A proline in a surface loop of the target lay at the heart of the binding site, with methionine and phenylalanine side chains of the binder gathered around it. The target was a 2'-5' RNA ligase family protein from unclassified Candidatus Gracilibacteria, and the binder was a 64-residue miniprotein. All structures were predicted, and each outcome came from comparing computed interfaces, not from measurement.

Target sequence: MKTTSHFLGLEMEPEIFSDIFVEIYNYLKENNIENIVEMQNPLSPHITLYYFEKEISQENMQNIQENIKKLDVSKEIFLMGIDYFYRNNNRFICYFTIKTEIPLERYRNIFHKKYNRVEISDNSLVFSPHITFLRILNNNIFERHRESLEKIIFENINNIKNKNIFSGKIFLYRVNSKFPGEIQLKYILE

Starting binder: MTRSEIMDFFMALFFRLYILRRQPDSGEYRRQIAALARFIRALADNNGDAFAALFSDDDDDDDN

In silico complex, binder last:
């Protein structure tokens, strides 16, 4: 059975991240760890606003489009720093933290009330706006490099912390999670 | 094309931008920087399924 998942995402401008991504990638390559501390797609930095687990009907697609039009996303988004998601007390995701006057949680809740992941606990529904950029596949190796990587990251964040990183655009992105080992992320223009 | 090859290609573009930005300021370098930034943006806007499939990341796995 084929399944297709979508998410609403706020698009970040990839060229603004070029220096930080280059320096991270060069460090990972120099230390031969680029396959166990994996960078996300550097052309597609984004903030996930809401993830739709269920197939979207044509009727719901129209409602999603109508609700998107009501959102005011004219405000700027800025990088603040980084943080981690943890699994079994190990860091497994590194993400950028952001600062914005866009009421992202309120906007997420519009879609959450209509399309929620009803079989999922409230803890899995806690909204933490973020831009994922590293997946940590081997925590022990990552921890040996964490201080050096963080130094690189924070020096580069300081260079761009006053720049608006937001393109001003929301997209409905497509993910196909039915095929294990291969998940498609497709950009859908609004 | 593999994920590593695609990543190397993207990083080569970003690395050229990195290098150009560190050159002495000139009209020619400014033009090259602007053109490369436009190309990167166009690539990001027009690369759908082929590149996305190779990066196979699912934000839902982050279940926060």
């Amino acid at each position: 059975m084929k399944t297709t998942s979508h998410f609403l995402g706020l698009e970040m401008e990839p060229e603004i991240f070029s220096d930080i991504f280059v320096e991270i990638y060069n460090y990972l390559k120099e230390n031969n760890i680029e396959n166990i501390v994996e960078m996300q797609n550097p052309l597609s930095p984004h903030i996930t606003l809401y993830y739709f687990e269920k197939e979207i009907s044509q009727e719901n697609m129209q409602n999603i489009q109508e609700n998107i039009k009501k959102l005011d996303v004219s405000k700027e988004i800025f990088l603040m720093g980084i943080d981690y998601f943890y699994r079994n007390n190990n860091r497994f995701i590194c993400y950028f933290t952001i600062k914005t006057e866009i009421p992202l949680e309120r906007y997420r809740n519009i879609f959450h009330k209509k399309y929620n992941r009803v079989e999922i606990s409230d803890n899995s529904l806690v909204f933490s706006p973020h831009i994922t950029f590293l997946r940590i596949l081997n925590n022990n190796i990552f921890e040996r490099h964490r201080e050096s990587l963080e130094k690189i990251i924070f020096e580069n964040i300081n260079n761009i912390k006053n720049k608006n990183i937001f393109s001003g655009k929301i997209f409905l992105y497509r993910v196909n999670s039915k095929f294990p080992g291969e998940i498609q992320l497709k950009y859908i223009l609004e | 094309m593999t994920r590593s090859e695609i990543m190397d290609f993207f990083m080569a573009l970003f690395f050229r931008l990195y290098i150009l930005r560190r050159q002495p300021d000139s009209g020619e370098y400014r033009r090259q920087i602007a053109a490369l930034a436009r190309f990167i943006r166009a690539l990001a806007d027009n690369n759908g399924d082929a590149f996305a499939a190779l990066f196979s990341d699912d934000d839902d796995d982050d279940d926060n």

The binder's first helix covered that proline, P42, and the neighbouring target residues F21, V22, Y25 and L43. Its second helix ran near target E11, and its acidic tail reached toward target R135. Each variant made one swap in the working design, the best binder up to that point.

## Variant 1: position 60

Swapping D to E at position 60, in the tail, was predicted to leave binding about the same. The aspartate had rested against target Y51, whereas the longer glutamate found no lasting partner, and binder D58 lost its backbone hydrogen bond to target R135. These contacts apparently counted for little. D60 was retained.

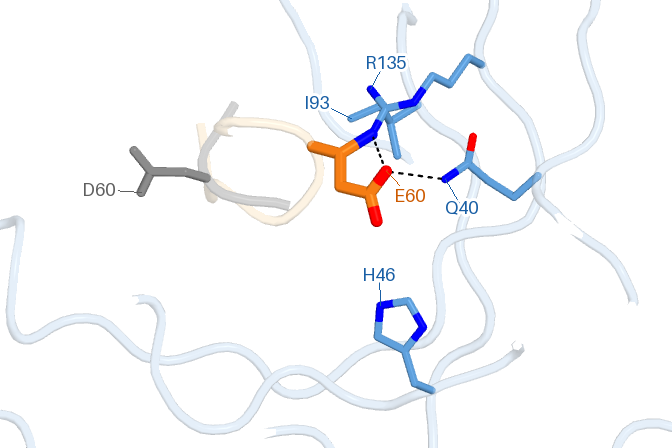
D to E at position 60, with the old binder overlaid on the new pose: old side chain gray, new one orange, and target Q40, H46, I93 and R135 blue. The close-ups each come from a single predicted structure, whose polar contacts are dashed; the discussion ignores those that don't recur across predictions.

## Variant 2: position 11

M to L at position 11, in the first helix, was predicted to impair binding severely. Methionine had nestled among target F21, V22, Y25 and P42; with leucine, the binder could not be placed reliably. Both are hydrophobic, so the likely problem was shape, leucine being shorter, branched and less flexible. M11 stayed.

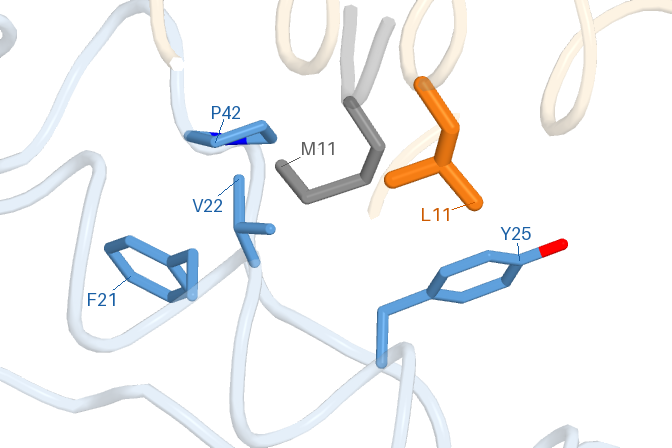
M to L at position 11, with target F21, V22, Y25 and P42.

## Variant 3: position 17

Farther along that helix, L to F at position 17 was predicted to impair binding greatly. Leucine had lain against target E15 and S18, but the variant had no trustworthy bound arrangement. The spot may fit leucine too closely to accept a rigid ring. The swap was dropped.

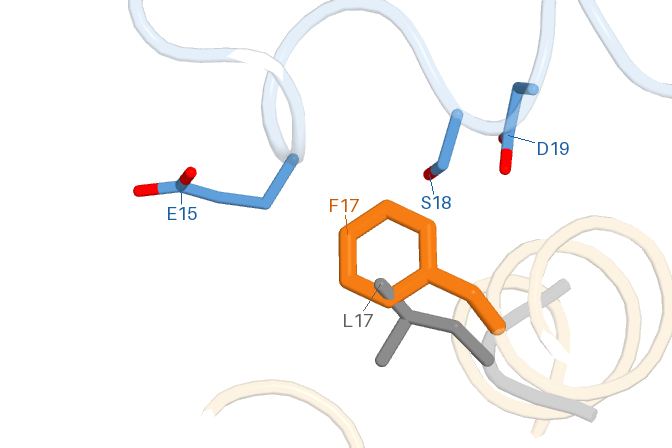
L to F at position 17, overlaid on the earlier pose, with target E15, S18 and D19.

## Variant 4: position 56

Predicted binding hardly moved with S to Y at position 56, in the tail. Serine had only grazed target G181, while the tyrosine lay against both P180 and G181. Extra contact from a probably mobile loop need not stabilize a complex. The working design kept serine.

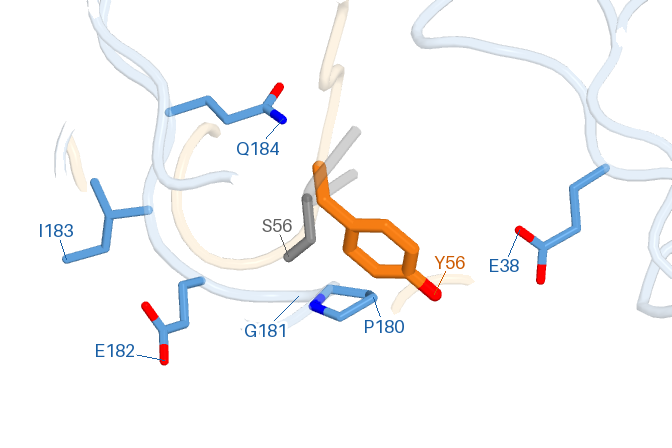
S to Y at position 56, with target E38 and P180 through Q184.

## Variant 5: position 41

In the second helix, R to E at position 41 was predicted to impair binding sharply. Arginine had formed a salt bridge with target E11, despite lying near the positive K169. With glutamate, the binder's placement became uncertain. Reversing the charge probably turned attraction to this largely acidic patch into repulsion, so R41 remained.

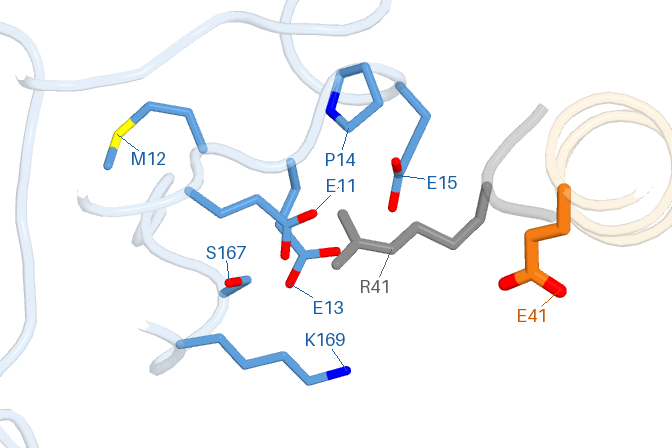
R to E at position 41, overlaid on the earlier pose, with target E11, E13, E15 and K169.

## Variant 6: position 17

L to Q at position 17 was predicted to impair binding by a wide margin. Leucine's packing on target E15 and S18 gave way to a complex that could not be modelled with confidence. Since both an aromatic and a polar replacement fared badly, leucine's combination of size and hydrophobicity seemed to matter, even beside polar residues. It was kept.

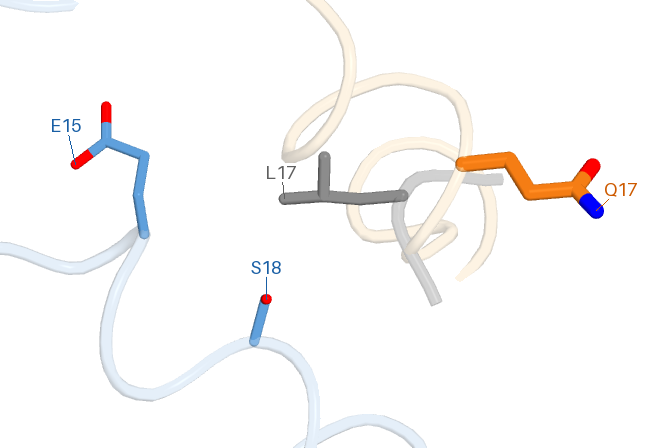
L to Q at position 17, with target E15 and S18.

## Variant 7: position 15

F to I at position 15, in the first helix, was predicted to improve binding. Phenylalanine had touched target V22, while isoleucine reached both V22 and Y25. The binder shifted, and its F55 left target P42. The smaller, branched side chain may have let the two helices settle together more snugly. This variant became the working design.

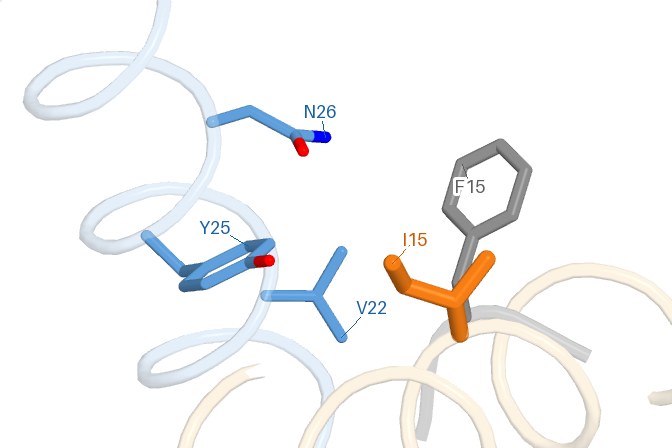
F to I at position 15, with target V22, Y25 and N26.

## Variant 8: position 44

A to S at position 44, in the second helix, made no real difference to predicted binding. Serine kept alanine's packing on target L43 and added hydrogen bonds to the L43 backbone and target K186. The binder moved, bringing its F10 against target N41. The new bonds perhaps only repaid the cost of taking polar groups out of water. Alanine stayed.

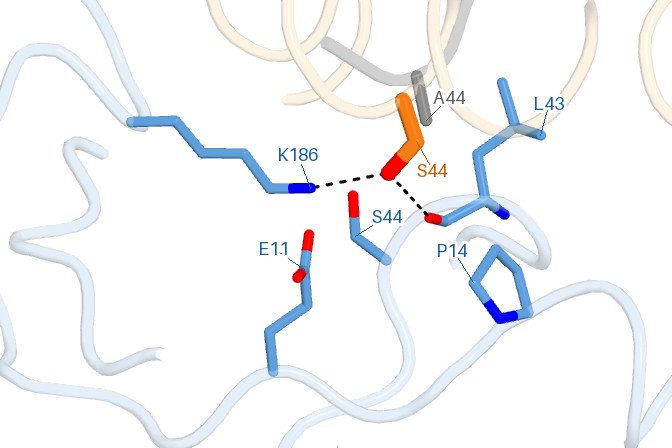
A to S at position 44, with target L43, S44 and K186.

## Variant 9: position 22

The swap of R to N at position 22, late in the first helix, was predicted to impair binding heavily. Arginine's salt bridge to target D19 vanished, and the short, neutral asparagine made no stable contact. As the binder shifted, its I15 left target Y25 and its Y18 stopped packing on target D19 and V22. The bridge may thus have held neighbouring contacts in place. R22 was retained.

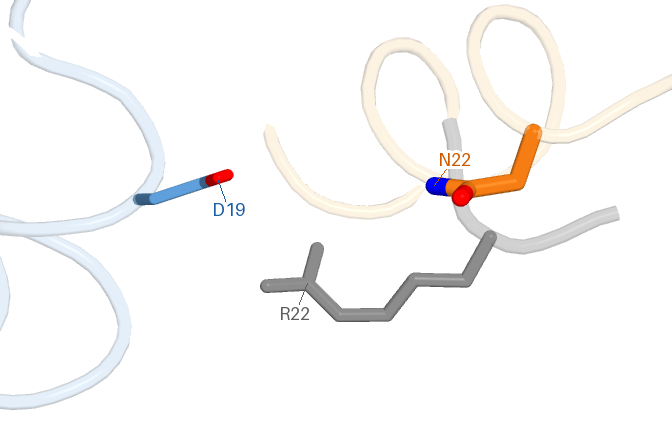
R to N at position 22, with target D19.

## Variant 10: position 60

Back in the tail, D to L at position 60 left predicted binding essentially unchanged. In the working design, aspartate only brushed target R135. Leucine found no regular partner, although the binder moved and its D59 gained a hydrogen bond to target T48. With glutamate and leucine both tolerated, this position appeared to contribute little. The swap was not adopted.

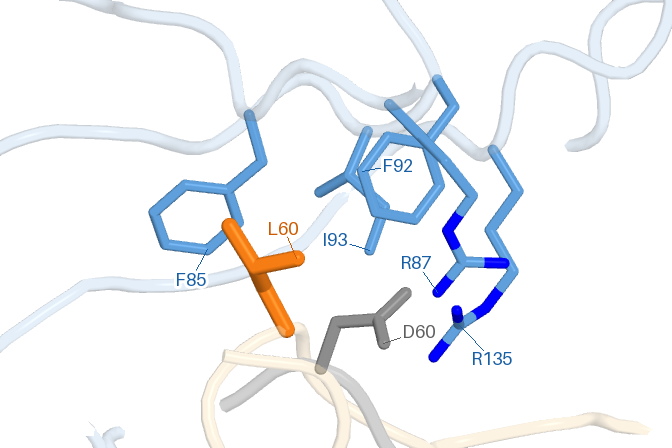
D to L at position 60, with target F85, R87, F92, I93 and R135.

## Variant 11: position 37

In the second helix, A to K at position 37 was predicted to improve binding. Both side chains lay against target E15, but the binder repositioned. Its R21 exchanged a hydrogen bond to the E15 backbone for a salt bridge with that residue, and its A44 left target L43. Lysine formed no salt bridge itself, so the gain may have come from this rearrangement or from added positive charge near an acidic surface. K37 joined I15 in the working design.

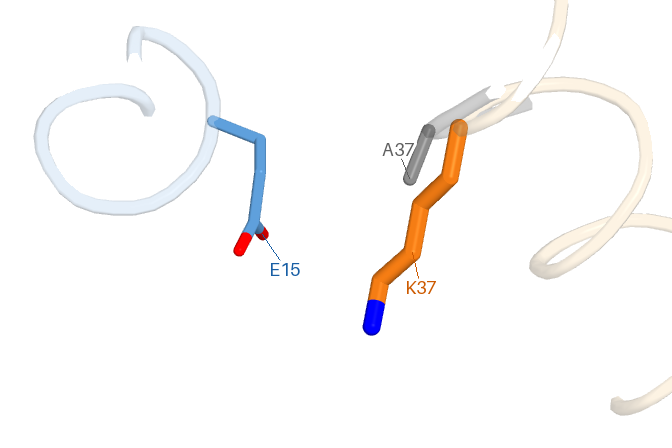
A to K at position 37, with target E15.

## Variant 12: position 21

Binding was predicted to hold steady with R to K at position 21, in the first helix. Lysine preserved the hydrogen bond to target S18 and formed a salt bridge with D19 in place of E15. Either positive side chain, paired with either acid, seemed to serve. R21 remained.

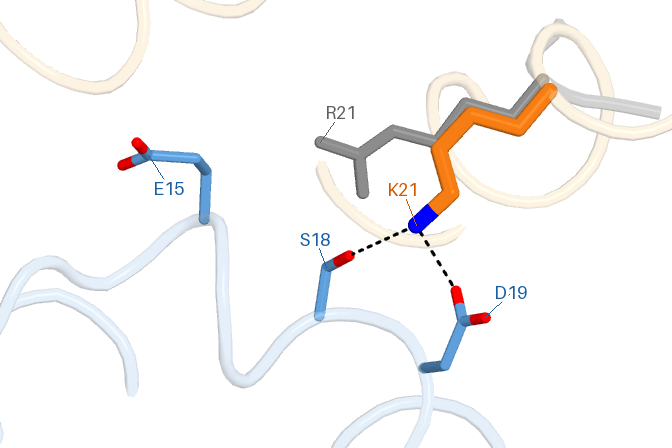
R to K at position 21, with target E15, S18 and D19.

## Variant 13: position 7

Early in the first helix, M to K at position 7 had little effect on predicted binding. Methionine's packing against target Y25, M39 and P42 was replaced by a hydrogen bond from lysine to the M39 backbone, while binder R3 gained contact with target G181. Gains and losses plausibly cancelled, and methionine was kept.

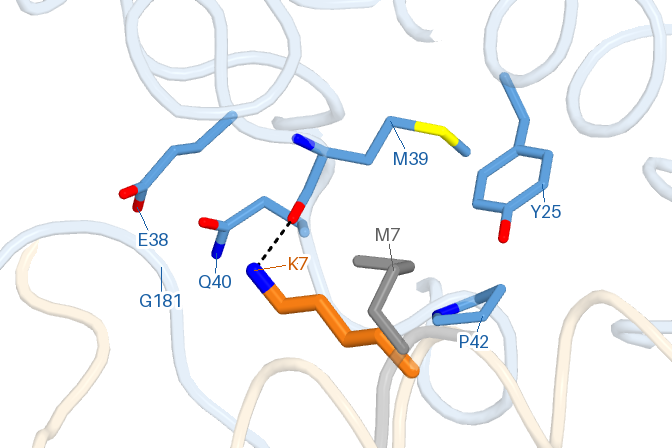
M to K at position 7, with target Y25, M39, P42 and G181.

## Variant 14: position 49

D to E at position 49, in the second helix, was predicted to be neutral for binding. Aspartate had skimmed target S44 and L185, and the longer glutamate rested more fully on L185. With the charge unchanged, that packing was probably too minor to matter. D49 stayed.

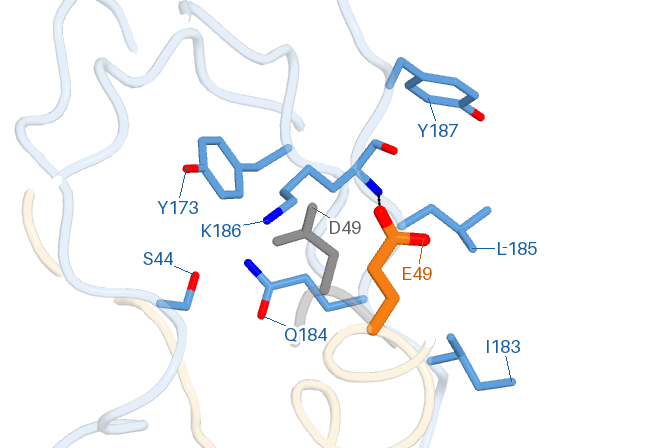
D to E at position 49, with target S44, L185 and K186.

## Variant 15: position 45

On the same helix, D to W at position 45 was predicted to impair binding. Tryptophan removed a negative charge near target E11 and lay against target F171, but the binder shifted. Its A44 regained target L43 and its D59 formed a salt bridge with target R135, while its R21 traded the salt bridge with target E15 for a backbone hydrogen bond. That trade may have outweighed the gains, though the contacts did not clearly explain the result. The swap was rejected.

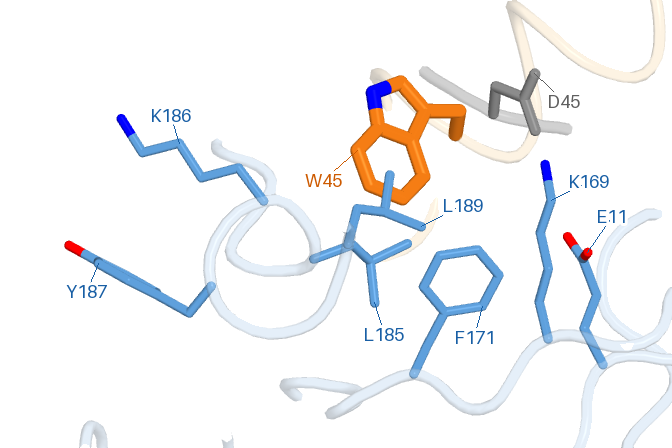
D to W at position 45, with target E11, K169 and F171.

## The resulting design

The best design carried F to I at position 15 and A to K at position 37. It was predicted to bind far better than the starting binder, and its interface was modelled with confidence.

Final binder: MTRSEIMDFFMALFIRLYILRRQPDSGEYRRQIAALKRFIRALADNNGDAFAALFSDDDDDDDN

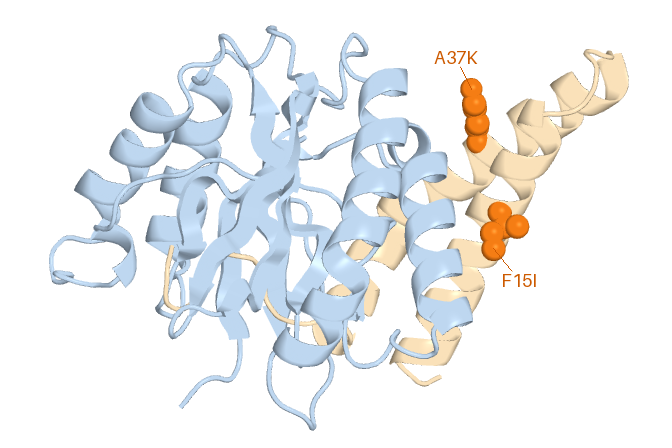
The final complex, with the target pale blue, the binder pale orange, and the changed side chains I15 and K37 as orange spheres.

## What this target wanted

The predictions favored a closely fitted hydrophobic helix face over target F21, V22, Y25, P42 and L43. Binder F10 and F14 supplied aromatic packing there, though neither was varied. Flexible methionine was preferred to leucine at position 11, and compact isoleucine to phenylalanine at 15. Nearby, position 17 did best with leucine, while position 7 tolerated lysine.

Around that core, the predictions favored positive side chains facing the acidic target residues E11, E13, E15 and D19: arginine at binder positions 22 and 41, arginine or lysine at 21, and lysine at 37.

The changes to avoid were leucine at 11, an aromatic or polar replacement at 17, loss or reversal of charge at 22 and 41, and bulky tryptophan at 45. The swaps tried at 44, 49, 56 and 60 brought no predicted benefit, even when they added contacts.